Q: The target is a bacterial tRNA nucleotidyltransferase, or possibly one domain of it: MIASDVVAFYDRCEATGIWIDGGWSVDALLGEETRPHADLDIAIETRHLPVLHQLLEADGYALVPRDDTTDWNFVLGDTHGRRIDIHAFVFNETGAGILGPPENNHAYPPGSLTGRGKILNREVRCIAPEHLVRFHIGYEPRETDRHDVKLLCERFNIPPPAEYL

The starting design is an 83-residue minibinder: QDFLYAYFYSSYARYFEREGDPVAARFFALLAKLYATGRLSEEEFAEARRLAAELIERSKDDPEFEAFKSFRERIERRAEAQR

Backbone model:
Amino acid sequence: MIASDVVAFYDRCEATGIWIDGGWSVDALLGEETRPHADLDIAIETRHLPVLHQLLEADGYALVPRDDTTDWNFVLGDTHGRRIDIHAFVFNETGAGILGPPENNHAYPPGSLTGRGKILNREVRCIAPEHLVRFHIGYEPRETDRHDVKLLCERFNIPPPAEYL
Amino acid sequence: QDFLYAYFYSSYARYFEREGDPVAARFFALLAKLYATGRLSEEEFAEARRLAAELIERSKDDPEFEAFKSFRERIERRAEAQR
């Protein structure tokens, strides 16, 4: 997917309200496309998911079968190779966005869904910079993870996590 | 495939039940059954149409309006195909 695909997608889904997540959230916060992105990660409130699903099906998106598909995390793909990785959450009383069963402790932390960025000339909601850096912890960093964390930490004056030192 | 969509619609039904929206909950339960089995009874299609009409009416100023109209069309296509 390229930046113009992301803008078109964001505008298509504006009525349901989405947040840009993952690699495109990094580039949105930086204000430029810093590397190629294979797919687009988004977050959406579960209450809006039926509307989003219907809108994307009308545009030719369909479920991409995967072994890790759940009703809160799944992939939609179209015939042009575009892939949208959907993260559905419910806000709790602390402001966290709970993903799937609450006992699994998968959440967007309170304040993480407050990022504002830009893709081309389009302002977008995304992951807040400090939280986005922390989202890169807990697994072996890949080259794209090192790229993203370095740029975020430099731009936003965030101390790099120990795994990236 | 239809079983994955049935899984999602069943999830939506449970969500709306917990949120205290029995109209949406029942509507998505019927969609889940339709996608899981491929069939609804005539009484179930009539119920699904009525619930769709209510969801469309109450959402006429909301983003959900066009989506519920699309769900109604999906119900009608499936009812026609079943005949």
């Amino acid at each position: 997917m390229i930046a113009s695909d992301v803008v078109a997608f964001y505008d298509r889904c504006e009525a349901t309200g989405i947040w840009i997540d993952g690699g495109w959230s990094v580039d949105a916060l930086l204000g430029e496309e810093t590397r190629p992105h294979a797919d687009l990660d988004i977050a959406i409130e579960t209450r809006h998911l039926p509307v989003l699903h219907q809108l994307l099906e009308a545009d030719g998106y369909a479920l991409v079968p995967r072994d890790d598909t759940t009703d809160w995390n799944f992939v939609l793909g179209d015939t042009h190779g575009r892939r949208i990785d959907i993260h559905a959450f419910v806000f709790n009383e602390t402001g966290a966005g709970i993903l799937g069963p609450p006992e699994n402790n998968h959440a967007y932390p309170p304040g993480s869904l407050t990022g504002r960025g830009k893709i081309l000339n389009r302002e977008v909601r995304c992951i807040a910079p400090e939280h986005l850096v922390r989202f890169h912890i807990g697994y072996e960093p890949r080259e794209t993870d090192r790229h993203d964390v370095k740029l975020l930490c430099e731009r936003f004056n965030i101390p790099p996590p120990a795994e990236y030192l | 495939q239809d079983f994955l969509y049935a899984y999602f619609y069943s999830s939506y039904a449970r969500y709306f039940e917990r949120e205290g929206d029995p109209v949406a909950a029942r509507f998505f339960a019927l969609l889940a059954k339709l996608y899981a089995t491929g069939r609804l009874s005539e009484e179930e299609f009539a119920e699904a149409r009525r619930l769709a009409a209510e969801l469309i009416e109450r959402s006429k100023d909301d983003p959900e309006f066009e989506a519920f109209k699309s769900f109604r069309e999906r119900i009608e296509r499936r009812a026609e195909a079943q005949r």

How does it sit?

A: Every structure and binding outcome here comes from computation rather than measurement. The binder's first helix lays L4, Y5, Y7, F8, S11, Y12 and Y15 across the target's T46–E57 helix and nearby loops. F28, on its second helix, touches target P50. Its fourth helix, from P63 to R74, meets target A15, P50, V51, Q54 and E57. This design is the first template, and any predicted improvement replaces it.

Q: If you tried E64D+S70N in the binder, what would you anticipate for binding?

A: A predicted decline. In the template, E64 rests against target V51 and S70 against target Q54, but the variant has no reliable placement. The shorter aspartate may fall short of the target, though the two swaps can't be judged separately here.

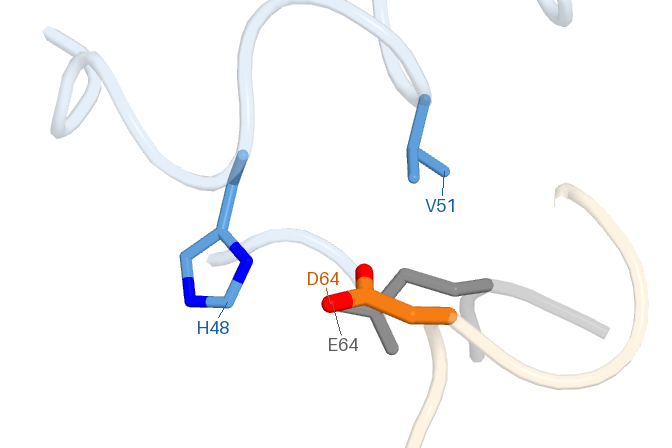
E64D near target H48 and V51, with the old side chain gray, the new one orange and target residues blue. The close-ups each come from a single predicted structure, whose polar contacts are dashed; some don't hold up in repeat predictions, and the text doesn't count them.

Q: What's the verdict on F71L?

A: Neutral, with predicted binding about the same. The phenylalanine touches target P50, while leucine makes no consistent contact, so that contact seems dispensable. The template keeps F71.

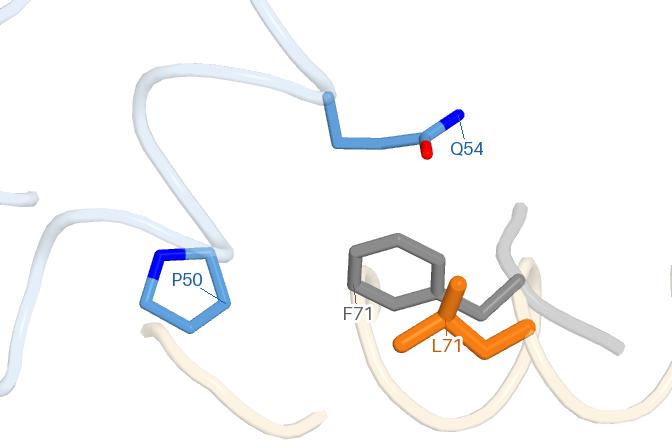
F71L beside target P50 and Q54.

Q: Is F8D+F28S expected to increase affinity?

A: No, a large decrease is expected, with no dependable pose. Binder F8 nestles among target H53, L63, D71 and F74, and F28 covers target P50. Small polar groups probably can't replace those rings, and aspartate brings a like charge near D71. Either swap could be responsible.

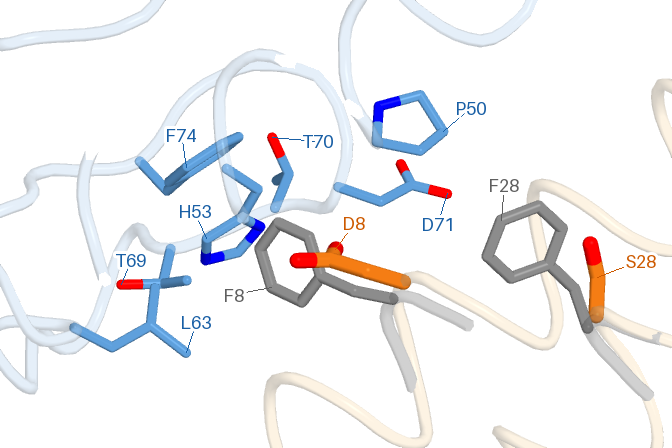
F8D+F28S laid onto the template's pose, with target P50, H53, L63, D71 and F74.

Q: Does Y7H leave binding intact?

A: Yes, essentially untouched in the prediction. Tyrosine lies against target T70 and D71, and the smaller histidine keeps only D71. The T70 contact apparently adds little, and Y7 stays.

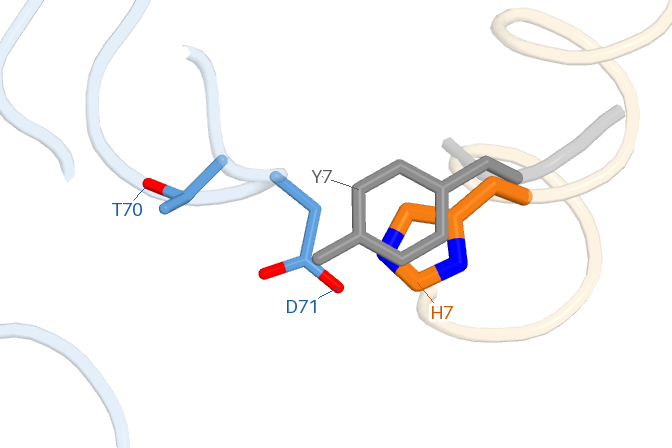
Y7H next to target T70 and D71.

Q: Where does Y12F fall: stronger binder, weaker binder or no change?

A: Stronger binder, as modelled. The tyrosine touches target L49 and P50 and hydrogen-bonds to H53. Phenylalanine gives up that bond and packs against H53 along with the other two. This largely nonpolar patch seems to prefer a plain ring. Y12F enters the template.

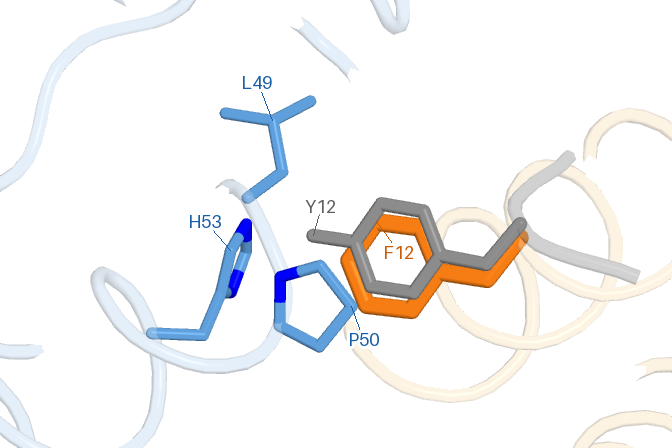
Y12F among target L49, P50 and H53.

Q: Is the A67L variant going to bind worse?

A: Yes, far worse by prediction, and it finds no convincing position. Binder A67 sits against target V51 and Q54, where the helices come close. Leucine is probably too bulky for the gap.

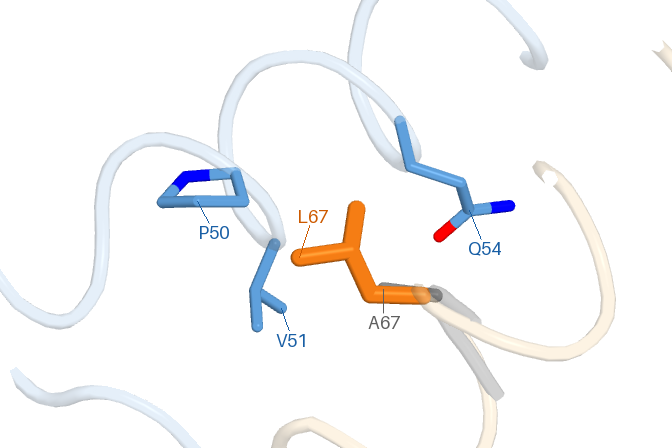
A67L laid onto the template's pose, near target P50, V51 and Q54.

Q: What would you anticipate from P63R?

A: A decline in computed binding. The proline touches target A15 and T16, while arginine keeps only A15. Neighbouring binder E64 also loses its hydrogen bond to target H48 and its contact with V51. The rigid proline may hold this end of the fourth helix in place.

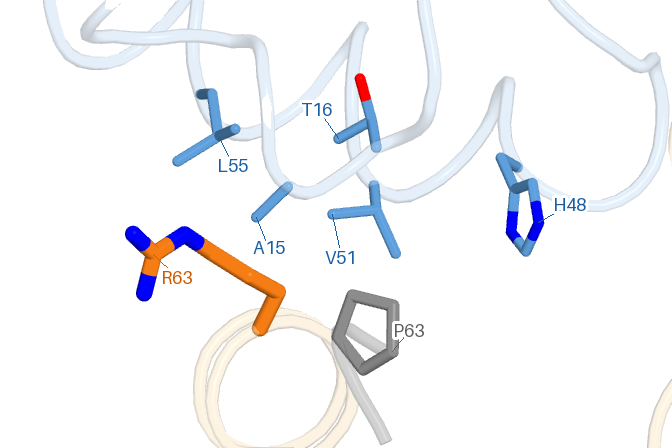
P63R with target A15, T16, H48 and V51.

Q: What's the verdict on S11R?

A: Strongly unfavourable in the prediction. Binder S11 lies against target D71 and hydrogen-bonds to it. Arginine could in principle form a salt bridge there, yet no trustworthy pose emerges, perhaps because it lacks room.

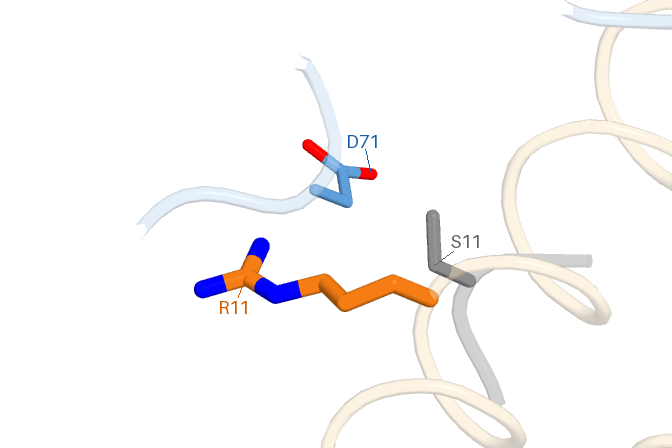
S11R beside target D71.

Q: Is S11D expected to raise affinity?

A: No, a large drop is expected, again without a reliable pose. Aspartate would face the acidic target D71 with a like charge and no hydrogen to donate. Since both charges fare badly, the position seems to suit a small, neutral side chain.

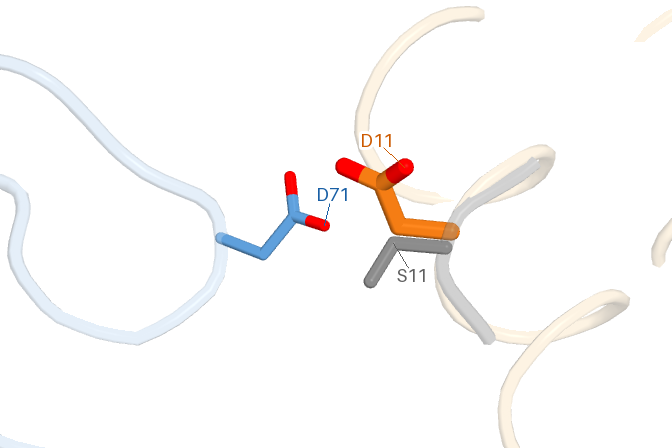
S11D beside target D71.

Q: Does F28P leave binding intact?

A: No, it severely impairs predicted binding and leaves the placement uncertain. The ring that touches target P50 is gone, and proline also tends to break helices. The cause could be lost packing, a distorted second helix or both.

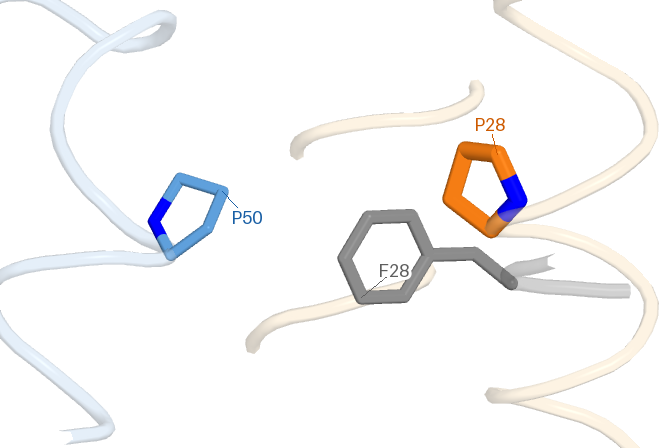
F28P near target P50.

Q: How would you sort Q1E: stronger, weaker or unchanged?

A: Weaker, as computed. At the binder's tip, glutamine only grazes target A62 and L63, and glutamate makes no lasting contact. So small a difference doesn't explain the decline.

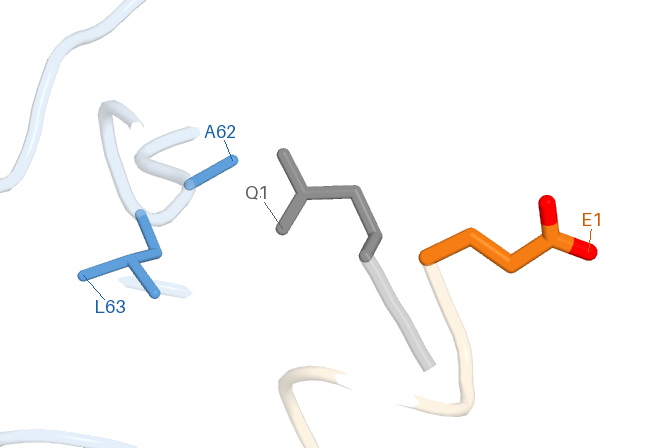
Q1E near target A62 and L63.

Q: Is the Y15F variant going to bind worse?

A: No, about equally in the prediction. Either ring rests on target T46 and R47, so the hydroxyl seems unimportant. Binder R74 gains a hydrogen bond to target Q54, with no clear benefit. The template retains Y15.

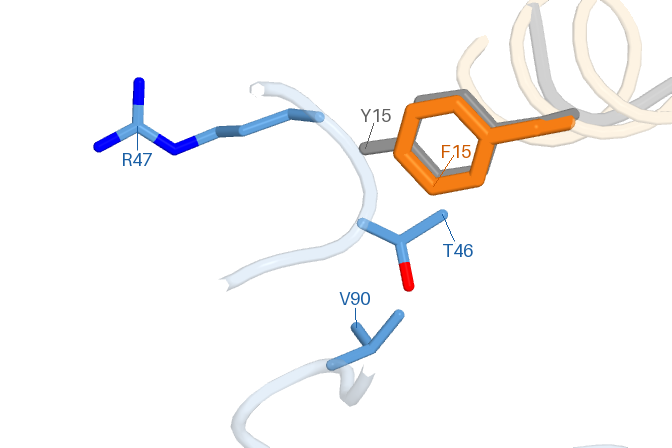
Y15F with target T46, R47 and V90.

Q: If you tried F28Q+R74M, what would you anticipate?

A: A steep predicted decline, with no settled pose. Glutamine replaces the ring on target P50, and uncharged methionine can't keep R74's salt bridge to target E57. Their effects can't be separated, though every design lacking F28 so far fares much worse.

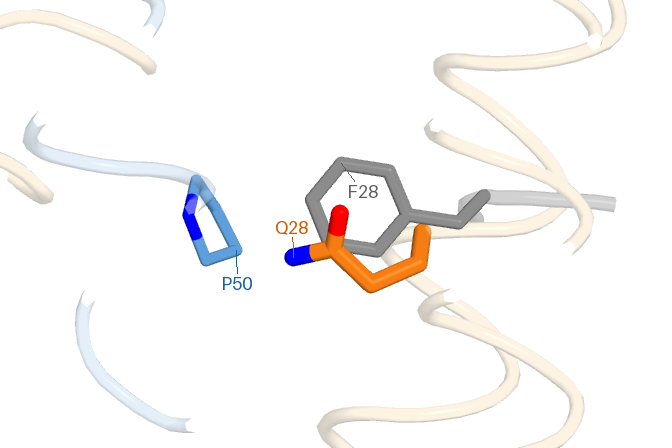
F28Q near target P50.

Q: What's the verdict on L4D?

A: Strongly favourable, with much better predicted binding. Leucine touches target L63, whereas aspartate has no consistent contact of its own. Elsewhere, binder Y5 gains packing on target H53, and Y7 now meets L63 and hydrogen-bonds to the backbone of T70. Target D71 loses its contact with F8 and its hydrogen bond from S11.

The first helix may be settling into a better position, and an acidic residue near a helix's start can also stabilise it. The contacts alone don't account for so large a gain. L4D joins Y12F in the template.

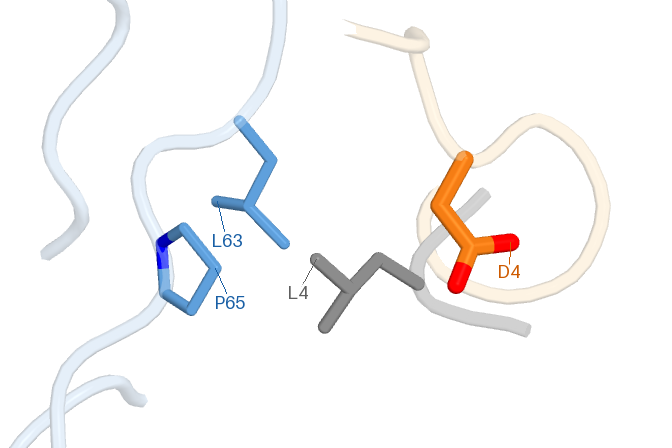
L4D near target L63 and P65.

Q: Is Y5R+S70N expected to increase affinity?

A: Yes, an increase is expected. Y5 touches target H53 and E57 and hydrogen-bonds to E57. Arginine gives up H53 but forms a salt bridge with E57. N70 keeps serine's hydrogen bond to target Q54 and adds packing against it.

Binder D4 now hydrogen-bonds to target H53, and A67's backbone to Q54. S11 regains its hydrogen bond to D71 but no longer packs there, and Y7 loses its bond to T70. The charge pairing is a plausible cause, but neither swap appears alone, and S70N also features in the weaker design with E64D. Both swaps are carried forward.

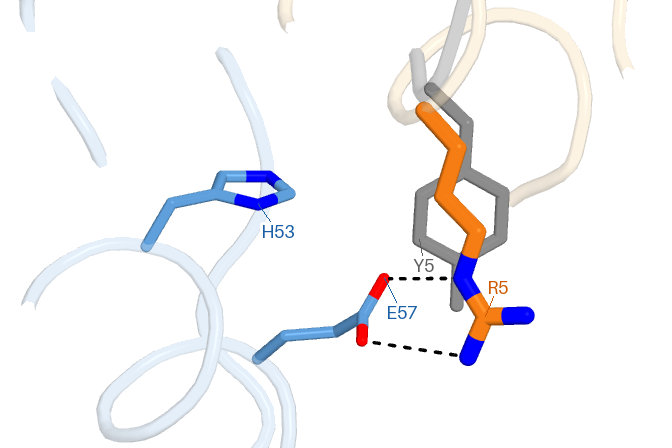
Y5R with target H53 and E57.

Q: Which design is best overall?

A: The one carrying L4D+Y5R+Y12F+S70N, which has a confidently modelled interface and is predicted to bind far better than the start: QDFDRAYFYSSFARYFEREGDPVAARFFALLAKLYATGRLSEEEFAEARRLAAELIERSKDDPEFEAFKNFRERIERRAEAQR

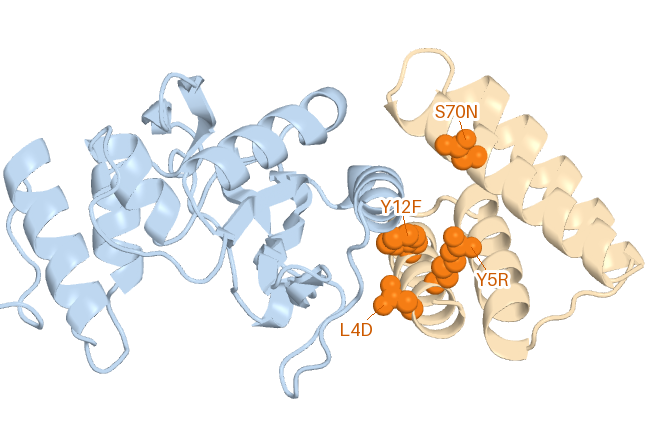
The whole final complex, with the target pale blue, the binder pale orange and side chains that differ from the start as orange spheres.

Q: What does this target want from a binder?

A: The predictions favour an aromatic centre. Binder F8 lies against target H53, L63, F74 and L76, F12 against L49, P50 and H53, and F28 against P50. Position 12 does better without a hydroxyl.

Around that centre, the best design has complementary polar groups. Binder R5 and R74 pair with target E57, and R14 with D71. Hydrogen bonds link binder D4 to target H53 and the L63 backbone, E64 to H48, and N70 to Q54. Most of these have no isolated swap behind them, but aspartate is strongly favoured over leucine at position 4.

The predictions also favour keeping S11 small and neutral, A67 small, and P63 and Q1 as they are. Positions 7, 15 and 71 tolerate conservative swaps. They argue against charge at 11, bulk at 67 and proline at 28 and, less certainly because the swaps come in pairs, against polar replacements for F8 or F28.